# Shaping a nanobody against a phage tail protein

The target is a phage tail protein, or possibly one domain of it: MSWTQDDVKRLKVAIASGQLSVRHGDRQVTYQSVEAMLTALDRMESELAAAAPARKPATRRYRFTTLRGF

The starting nanobody, numbered sequentially rather than by an antibody scheme: EVQLQASGGGLVQAGGSLRLSCAASRSISSIRSNGWYRQAPGKQRELVASIGRGGSTVYPDSVKGRFAISRDNAENTVYLQMNSLKPEDTAVYYCNTIDLSGESFWGQGTQVTVSS

The predicted pose of the binder on its target:
């Protein structure tokens, strides 16, 4: 699962406004409590921190496009 | 088991400031967040500040810009600085820790009373 900084911002806004429902991408997520939202926030922030600047290079597969297909 | 002790409450005039402290009985090295909550008579308990493992903070709009949470890891203490206090801030204030398993631990509360 890939979280973005926008997901973190939306979760923080919902916590600040007392809302238990947050839109993440094309999903609507409803949390059981503020504590559950804080747990989710910790997970998102931890995943984003782990994905920051020490990224491994992606493994590339080259596909040769046909002369007509690009 | 973690024991939390909140202190620093009292009676203060509107516009005044208080600083609350929450001391943990032992090092909390495996936490997700620390938080402050409040509950006024007849109302549900509500979050007033949280601080995450990396220092990220969240405040409800009702206190944003007036309250500030901070943490001193060397002292195992979490603070809540409360400025520009209003009568509607009158409540019992509780500190809380959410551990890595997601379990919540609560301290005894401290009364804050803001007179007009």
């Amino acid at each position: 699962m890939s979280w973005t900084q926008d997901d973190v911002k939306r979760l923080k806004v919902a916590i600040a406004s007392g809302q238990l429902s947050v839109r993440h991408g094309d999903r609507q997520v409803t949390y059981q409590s503020v504590e559950a939202m804080l747990t989710a926030l910790d997970r998102m922030e931890s995943e984003l921190a782990a994905a920051a600047p020490a990224r491994k290079p992606a493994t590339r597969r080259y596909r040769f496009t046909t002369l007509r297909g690009f | 088991e973690v024991q939390l002790q909140a202190s620093g409450g009292g009676l203060v005039q509107a516009g005044g400031s208080l600083r609350l402290s929450c001391a943990a009985s032992r090092s909390i090295s495996s936490i997700r967040s620390n938080g402050w909550y409040r509950q006024a008579p007849g109302k549900q308990r509500e979050l007033v500040a949280s601080i995450g493992r990396g220092g990220s903070t969240v405040y409800p709009d009702s206190v944003k810009g007036r309250f500030a949470i901070s943490r001193d890891n060397a002292e195992n203490t979490v603070y809540l600085q409360m400025n520009s206090l209003k009568p509607e801030d009158t409540a019992v204030y509780y500190c809380n820790t959410i551990d890595l398993s997601g379990e919540s631990f609560w301290g005894q509360g401290t009364q804050v009373t803001v007179s007009s």

All structures and binding outcomes here are computational predictions, and none has been measured.

## CDR1 and CDR2 around the target's Asp42

The first variant puts lysine in place of the binder's Arg32, in CDR1, and the modelled interface deteriorates sharply. In the starting design, our baseline, the arginine lies against the target's Thr39 and Asp42 and forms a salt bridge with the aspartate, despite the like charge of target Arg43 nearby. Lysine keeps the charge but yields no reliable pose, so charge alone seems insufficient in this setting.

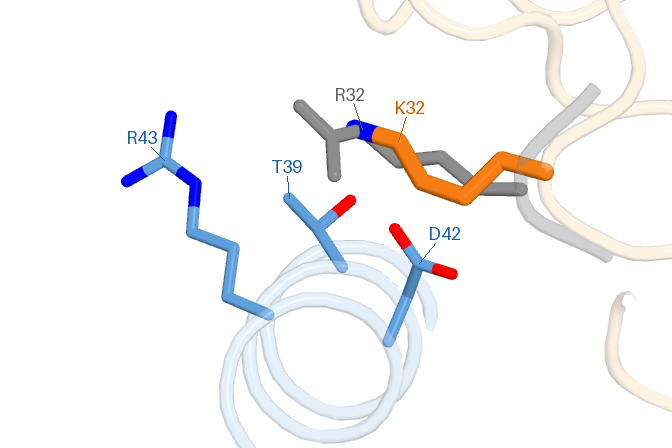
Lysine in place of Arg32, overlaid on the earlier pose, with the old side chain gray, the new one orange, and target Thr39, Asp42 and Arg43 blue. Only one of the repeated predictions is pictured each time, with dashes for its possible hydrogen bonds; the discussion ignores those that don't recur across predictions.

Alanine in place of Arg32 is strongly disfavored by the calculation. It has neither the reach nor the charge for the salt bridge, and again the binder cannot be placed with confidence.

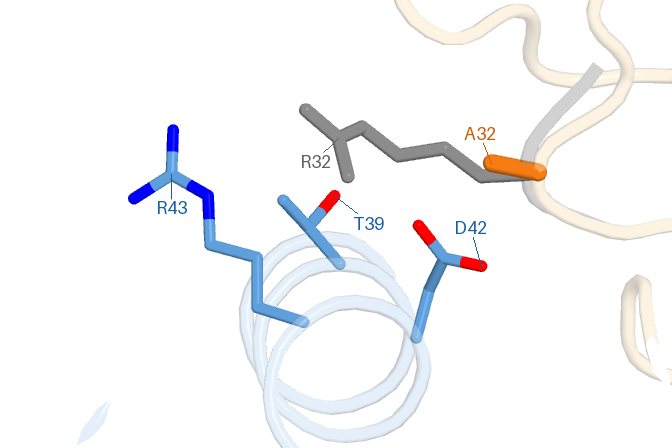
Alanine in place of Arg32, overlaid on the earlier pose near target Thr39, Asp42 and Arg43.

In CDR2, lysine in place of Arg53 is expected to reduce affinity. The arginine both pairs with target Asp42 and hydrogen-bonds to Ser46. Lysine keeps the salt bridge but loses the hydrogen bond, suggesting that the broad guanidinium group is useful for spanning these partners.

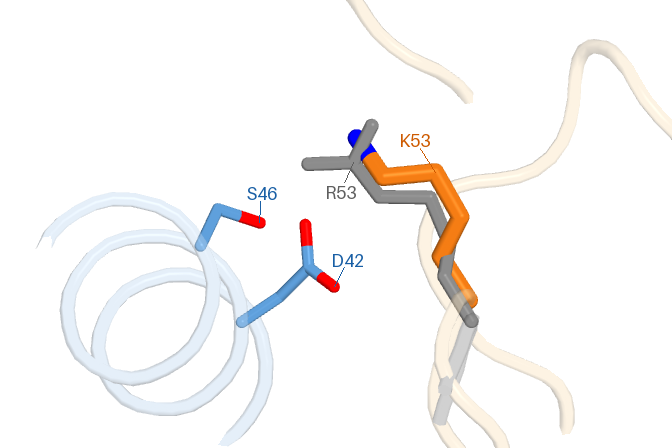
Lysine in place of Arg53, with target Asp42 and Ser46.

## The hydrophobic patch and its neighbors

With glycine in place of Ser50, also in CDR2, the modelled interface deteriorates. The serine rests against target Leu38, a contact glycine cannot maintain, and the binder's Ile98 loses that leucine too. The binder's Tyr37 and Trp106 pick up target Val34 and Glu35, respectively, but apparently do not compensate.

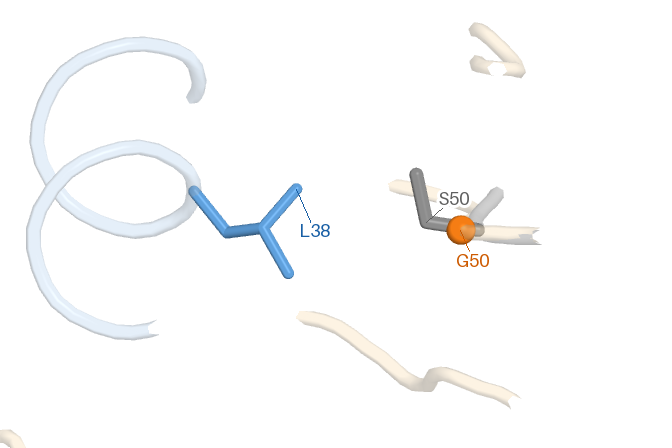
Glycine in place of Ser50, with target Leu38.

Tyrosine in place of CDR2's Val58 is expected to reduce affinity greatly. Valine fits against target Lys12 and Ile15, whereas the tyrosine variant has no dependable pose. The ring may simply be too large for the space.

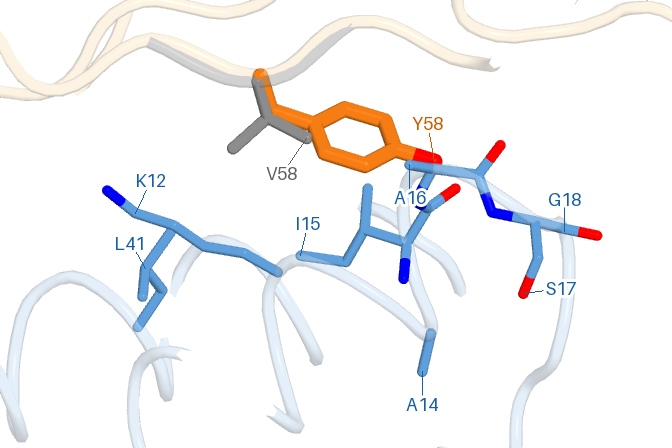
Tyrosine in place of Val58, overlaid on the earlier pose near target Lys12, Ile15, Ala16 and Leu41.

The next variant combines isoleucine in place of Arg32, aspartate in place of Ser56 and alanine in place of Ile98, and the calculation strongly disfavors it. In the baseline, Ser56 hydrogen-bonds to target Lys12 and Glu45, while Ile98, in CDR3, leans on Glu35 and Leu38. The edits remove a salt-bridging group, put an acid near Glu45 and shorten a hydrophobic side chain. No trustworthy pose emerges, and the blame cannot be divided.

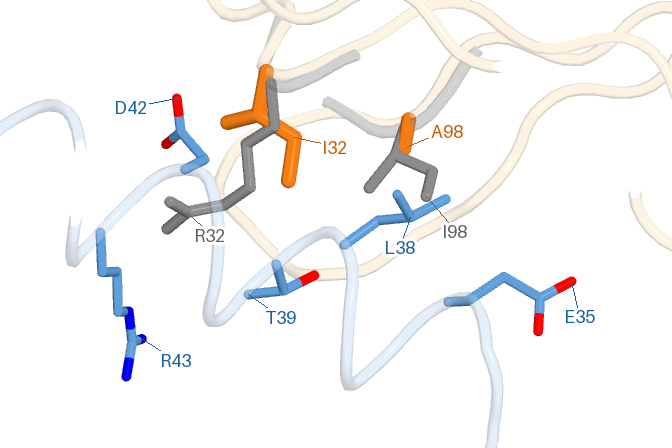
Isoleucine in place of Arg32 and alanine in place of Ile98, overlaid on the earlier pose near target Glu35, Leu38, Thr39 and Asp42.

Valine in place of Arg32, serine in place of Thr57 and valine in place of Ile98 together make the modelled interface deteriorate badly, leaving the pose uncertain. Thr57 only grazes target Lys12 in the baseline, so losing Arg32's charge or trimming Ile98 seems a likelier cause, though this variant separates none of them.

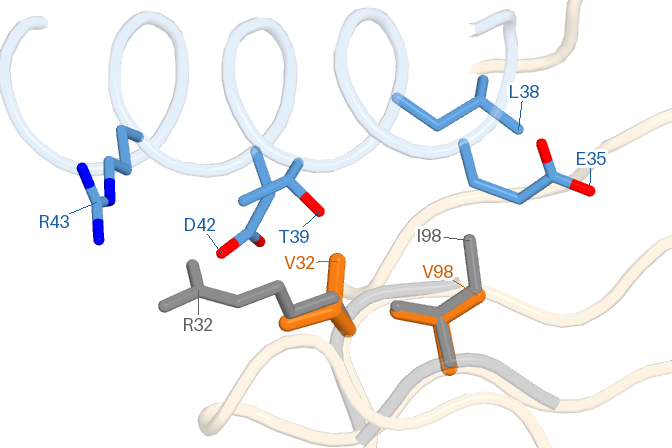
Valine in place of both Arg32 and Ile98, overlaid on the earlier pose near target Glu35, Leu38, Thr39 and Asp42.

## Along CDR1 and CDR2

Methionine in place of Ile31 is favored by the calculation and becomes the baseline. Neither side chain at this CDR1 position touches the target consistently, so the contacts do not explain the gain.

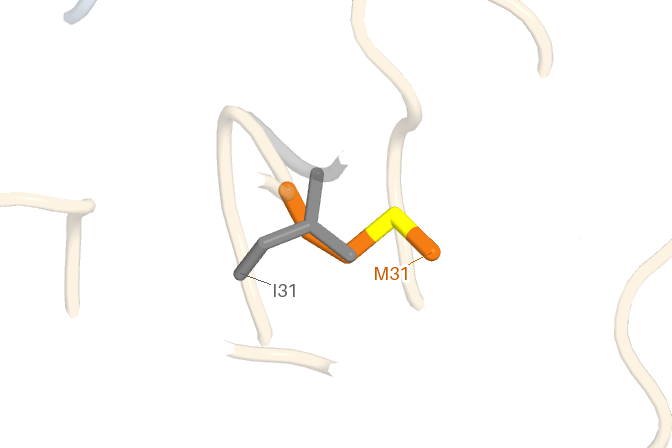
Methionine in place of Ile31, with no target residue close enough to draw.

Leucine in place of Ser50 is expected to reduce affinity substantially. It still meets target Leu38, but the pose shifts: the binder's Arg32 leaves Thr39 and Asp42 for Glu35, giving up its salt bridge. New contacts from the binder's Gly54 backbone to Asp42 and from Ser56 to Leu41 do not rescue it. Taken with the glycine result, this suggests room for a small side chain and little more.

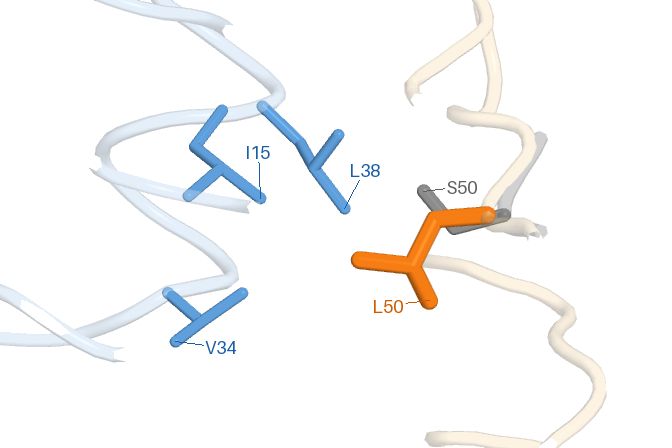
Leucine in place of Ser50, with the old binder overlaid on the new pose near target Ile15, Val34 and Leu38.

With serine in place of Arg32, glycine in place of Ser50 and asparagine in place of Arg53, the modelled interface deteriorates. Hydrogen bonds, one involving backbone, replace the salt bridges to target Asp42. Position 50 again loses Leu38, while the binder's Trp106 gains Glu35. Neutral partners may suit the aspartate less well, but the glycine was already unfavorable alone.

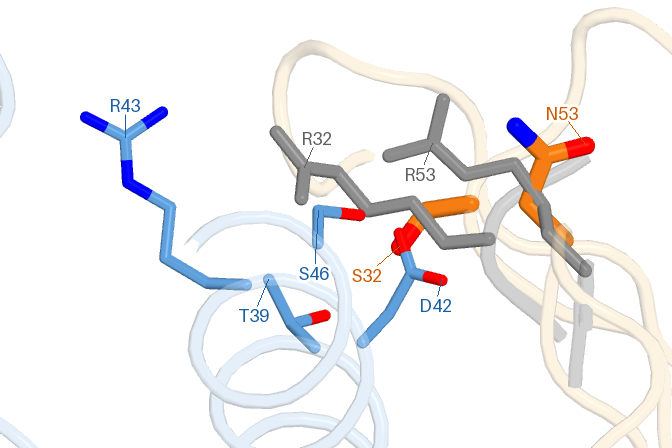
Serine in place of Arg32 and asparagine in place of Arg53, with target Thr39, Asp42, Arg43 and Ser46.

Isoleucine in place of Val58 is expected to enhance affinity and is carried forward. In the Met31 baseline, valine touches only target Ile15, whereas isoleucine reaches Lys12, Ile15 and Ala16. One extra carbon seems to fill space that tyrosine may overfill. The binder's Trp106 also gains Glu35, although hydrogen bonds from Ser56 to Glu45 and between the backbones of binder Asp61 and target Ala16 disappear.

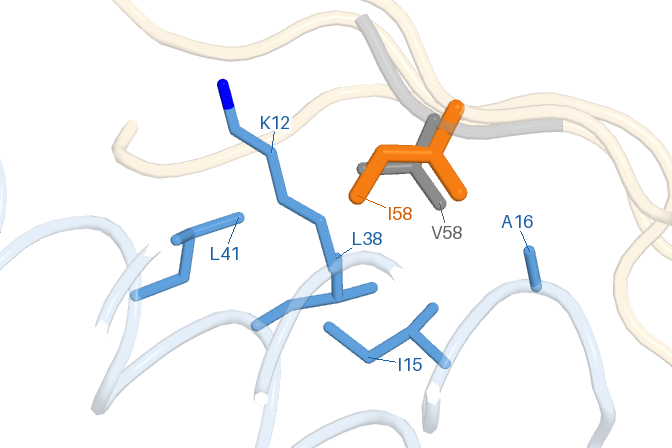
Isoleucine in place of Val58, with target Lys12, Ile15, Ala16, Leu38 and Leu41.

## The helix face from Leu38 to Glu45

Asparagine in place of Arg32 is heavily disfavored by the calculation. The shorter, neutral side chain still touches target Asp42 but loses Thr39 and the salt bridge, and a new contact between binder Tyr37 and target Glu35 appears to be little compensation.

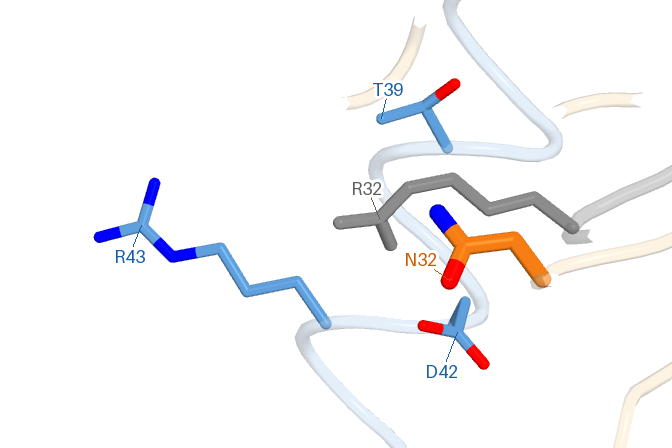
Asparagine in place of Arg32, with target Thr39, Asp42 and Arg43.

Leucine in place of CDR2's Gly54 leaves predicted affinity about the same, so the baseline stands. Glycine has no lasting contact, whereas leucine lies against target Glu45, to which Ser56 regains its hydrogen bond. Meanwhile the binder's Leu47, Ser50 and Trp106 lose Val34, Leu38 and Glu35, respectively, so gains and losses may cancel.

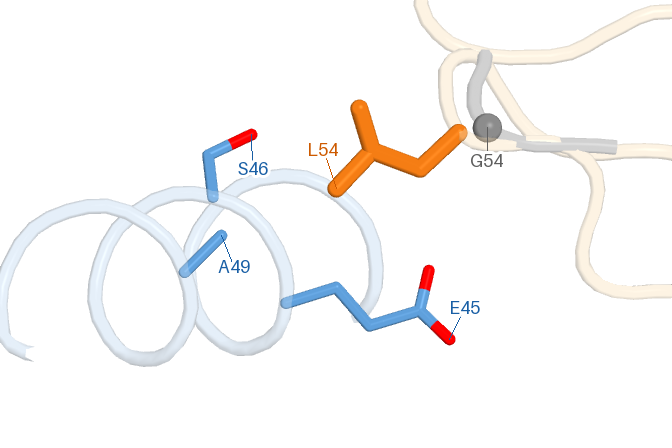
Leucine in place of Gly54, with target Glu45, Ser46 and Ala49.

With phenylalanine in place of Arg32, the modelled interface deteriorates severely and no convincing pose remains. An aromatic ring supplies bulk but no positive charge for target Asp42.

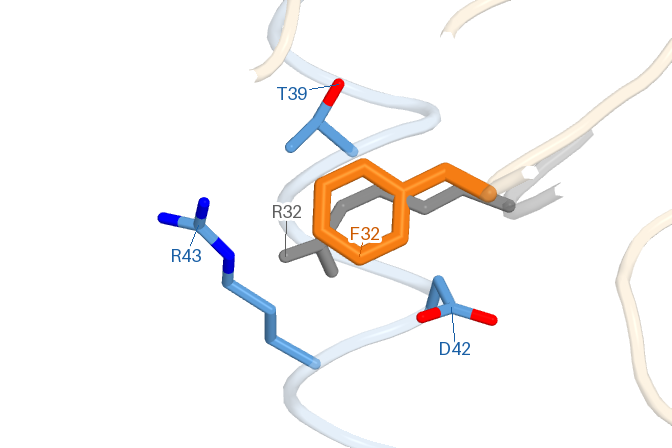
Phenylalanine in place of Arg32, near target Thr39, Asp42 and Arg43.

Lysine in place of Arg32, now alongside Met31 and Ile58, leaves the modelled interface rated much as before and is not adopted. Lysine touches target Asp42 without a salt bridge and loses Thr39, while binder Leu47 and Ser50 lose Val34 and Leu38. The contacts do not explain this tolerance, but the contrast with the first variant shows how much an edit can depend on its background.

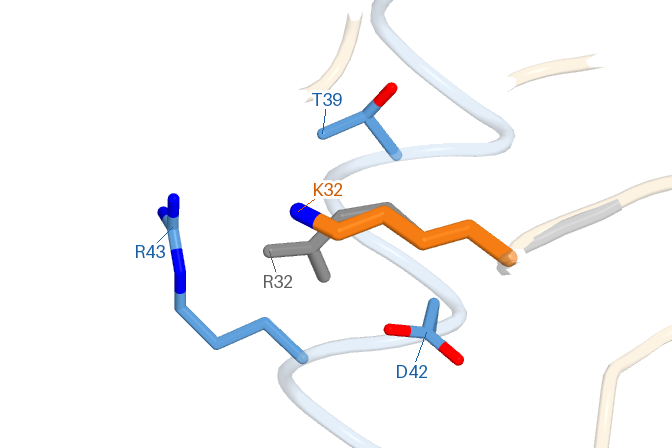
Lysine in place of Arg32, with target Thr39, Asp42 and Arg43.

Leucine in place of Arg32 is expected to reduce affinity greatly. It preserves contact with target Thr39 and Asp42, but not the salt bridge. Since lysine is tolerated in this same background without a bridge, what matters may be a long, positively charged side chain near the aspartate.

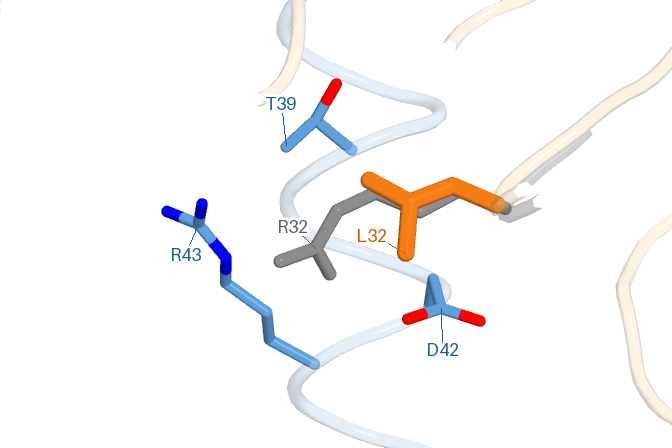
Leucine in place of Arg32, with target Thr39, Asp42 and Arg43.

Next come lysine in place of Arg32, methionine in place of Gly52 and leucine in place of Gly54. The modelled interface improves, and all three enter the baseline. Where Gly52 made no stable contact, methionine stretches across target Leu38, Leu41, Asp42 and Glu45. Lys32 holds Thr39 and the Asp42 salt bridge, and Leu54 meets Glu45.

Nearby, the binder's Ser33 gains Leu38, Ser56 switches its hydrogen bond from Lys12 to Glu45, and Thr57 makes a backbone hydrogen bond with Lys12. Leu47 and Ser50 lose Val34 and Leu38. The lysine and leucine were each neutral alone, which points toward methionine's flexible, nonpolar chain, but it is never tested separately and the gain may need the combination.

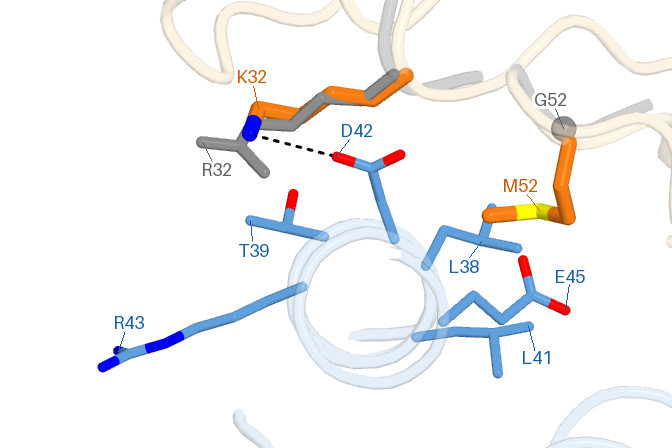
Lysine in place of Arg32 and methionine in place of Gly52, with target Leu38, Thr39, Leu41, Asp42 and Glu45.

## CDR3

Glycine in place of Leu100 makes no appreciable difference to predicted affinity and is not kept. Neither residue engages the target steadily, consistent with a position outside the interface.

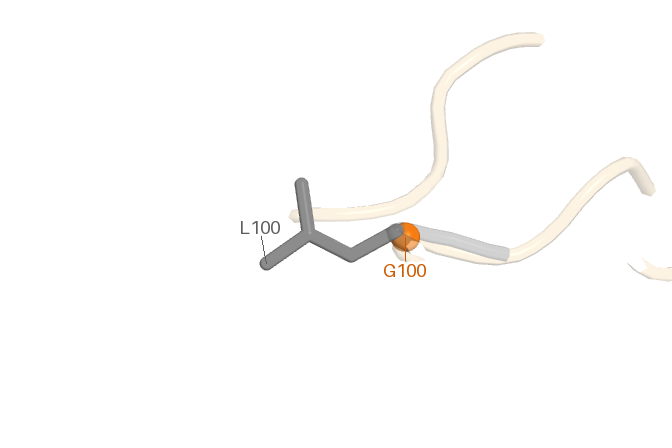
Glycine in place of Leu100, with no target residue close enough to draw.

## What the target asks of a binder

The best design carries Met31, Lys32, Met52, Leu54 and Ile58. Its interface is confidently predicted and far more favorable in the calculation than the starting one.

Its sequence: EVQLQASGGGLVQAGGSLRLSCAASRSISSMKSNGWYRQAPGKQRELVASIMRLGSTIYPDSVKGRFAISRDNAENTVYLQMNSLKPEDTAVYYCNTIDLSGESFWGQGTQVTVSS

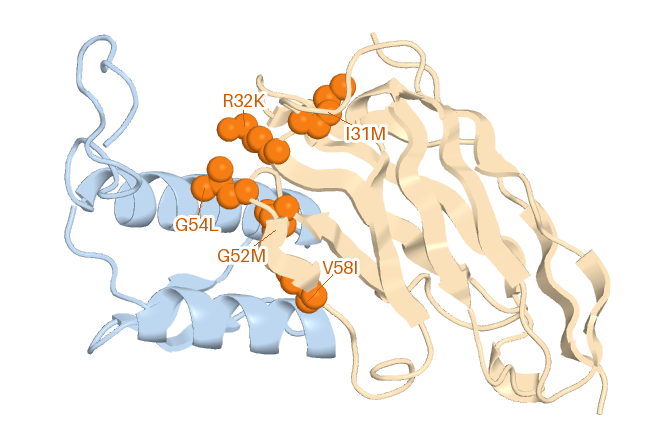
The final complex, with the target pale blue, the binder pale orange and side chains that differ from the start as orange spheres.

The predictions favor long, positive side chains around target Asp42. At binder position 53 they prefer arginine, which also reaches Ser46. Position 32 takes arginine, or lysine in a suitable background, and every variant with a neutral residue there is disfavored.

They also favor close-fitting nonpolar contacts along the target's helices: Ile58 against Lys12, Ile15 and Ala16, and, as part of a combination, Met52 across Leu38 to Glu45 with Leu54 beside it. Ile98 covers Glu35 and Leu38, while the framework's Tyr37 and Leu47 meet Val34 and Ile15. Ser56 and Thr57 add hydrogen bonds to Glu45 and Lys12, and Met31 is preferred for reasons the contacts leave open.

The calculations argue against an uncharged residue at 32, tyrosine at 58, and replacing the small serine at 50 with either glycine or leucine.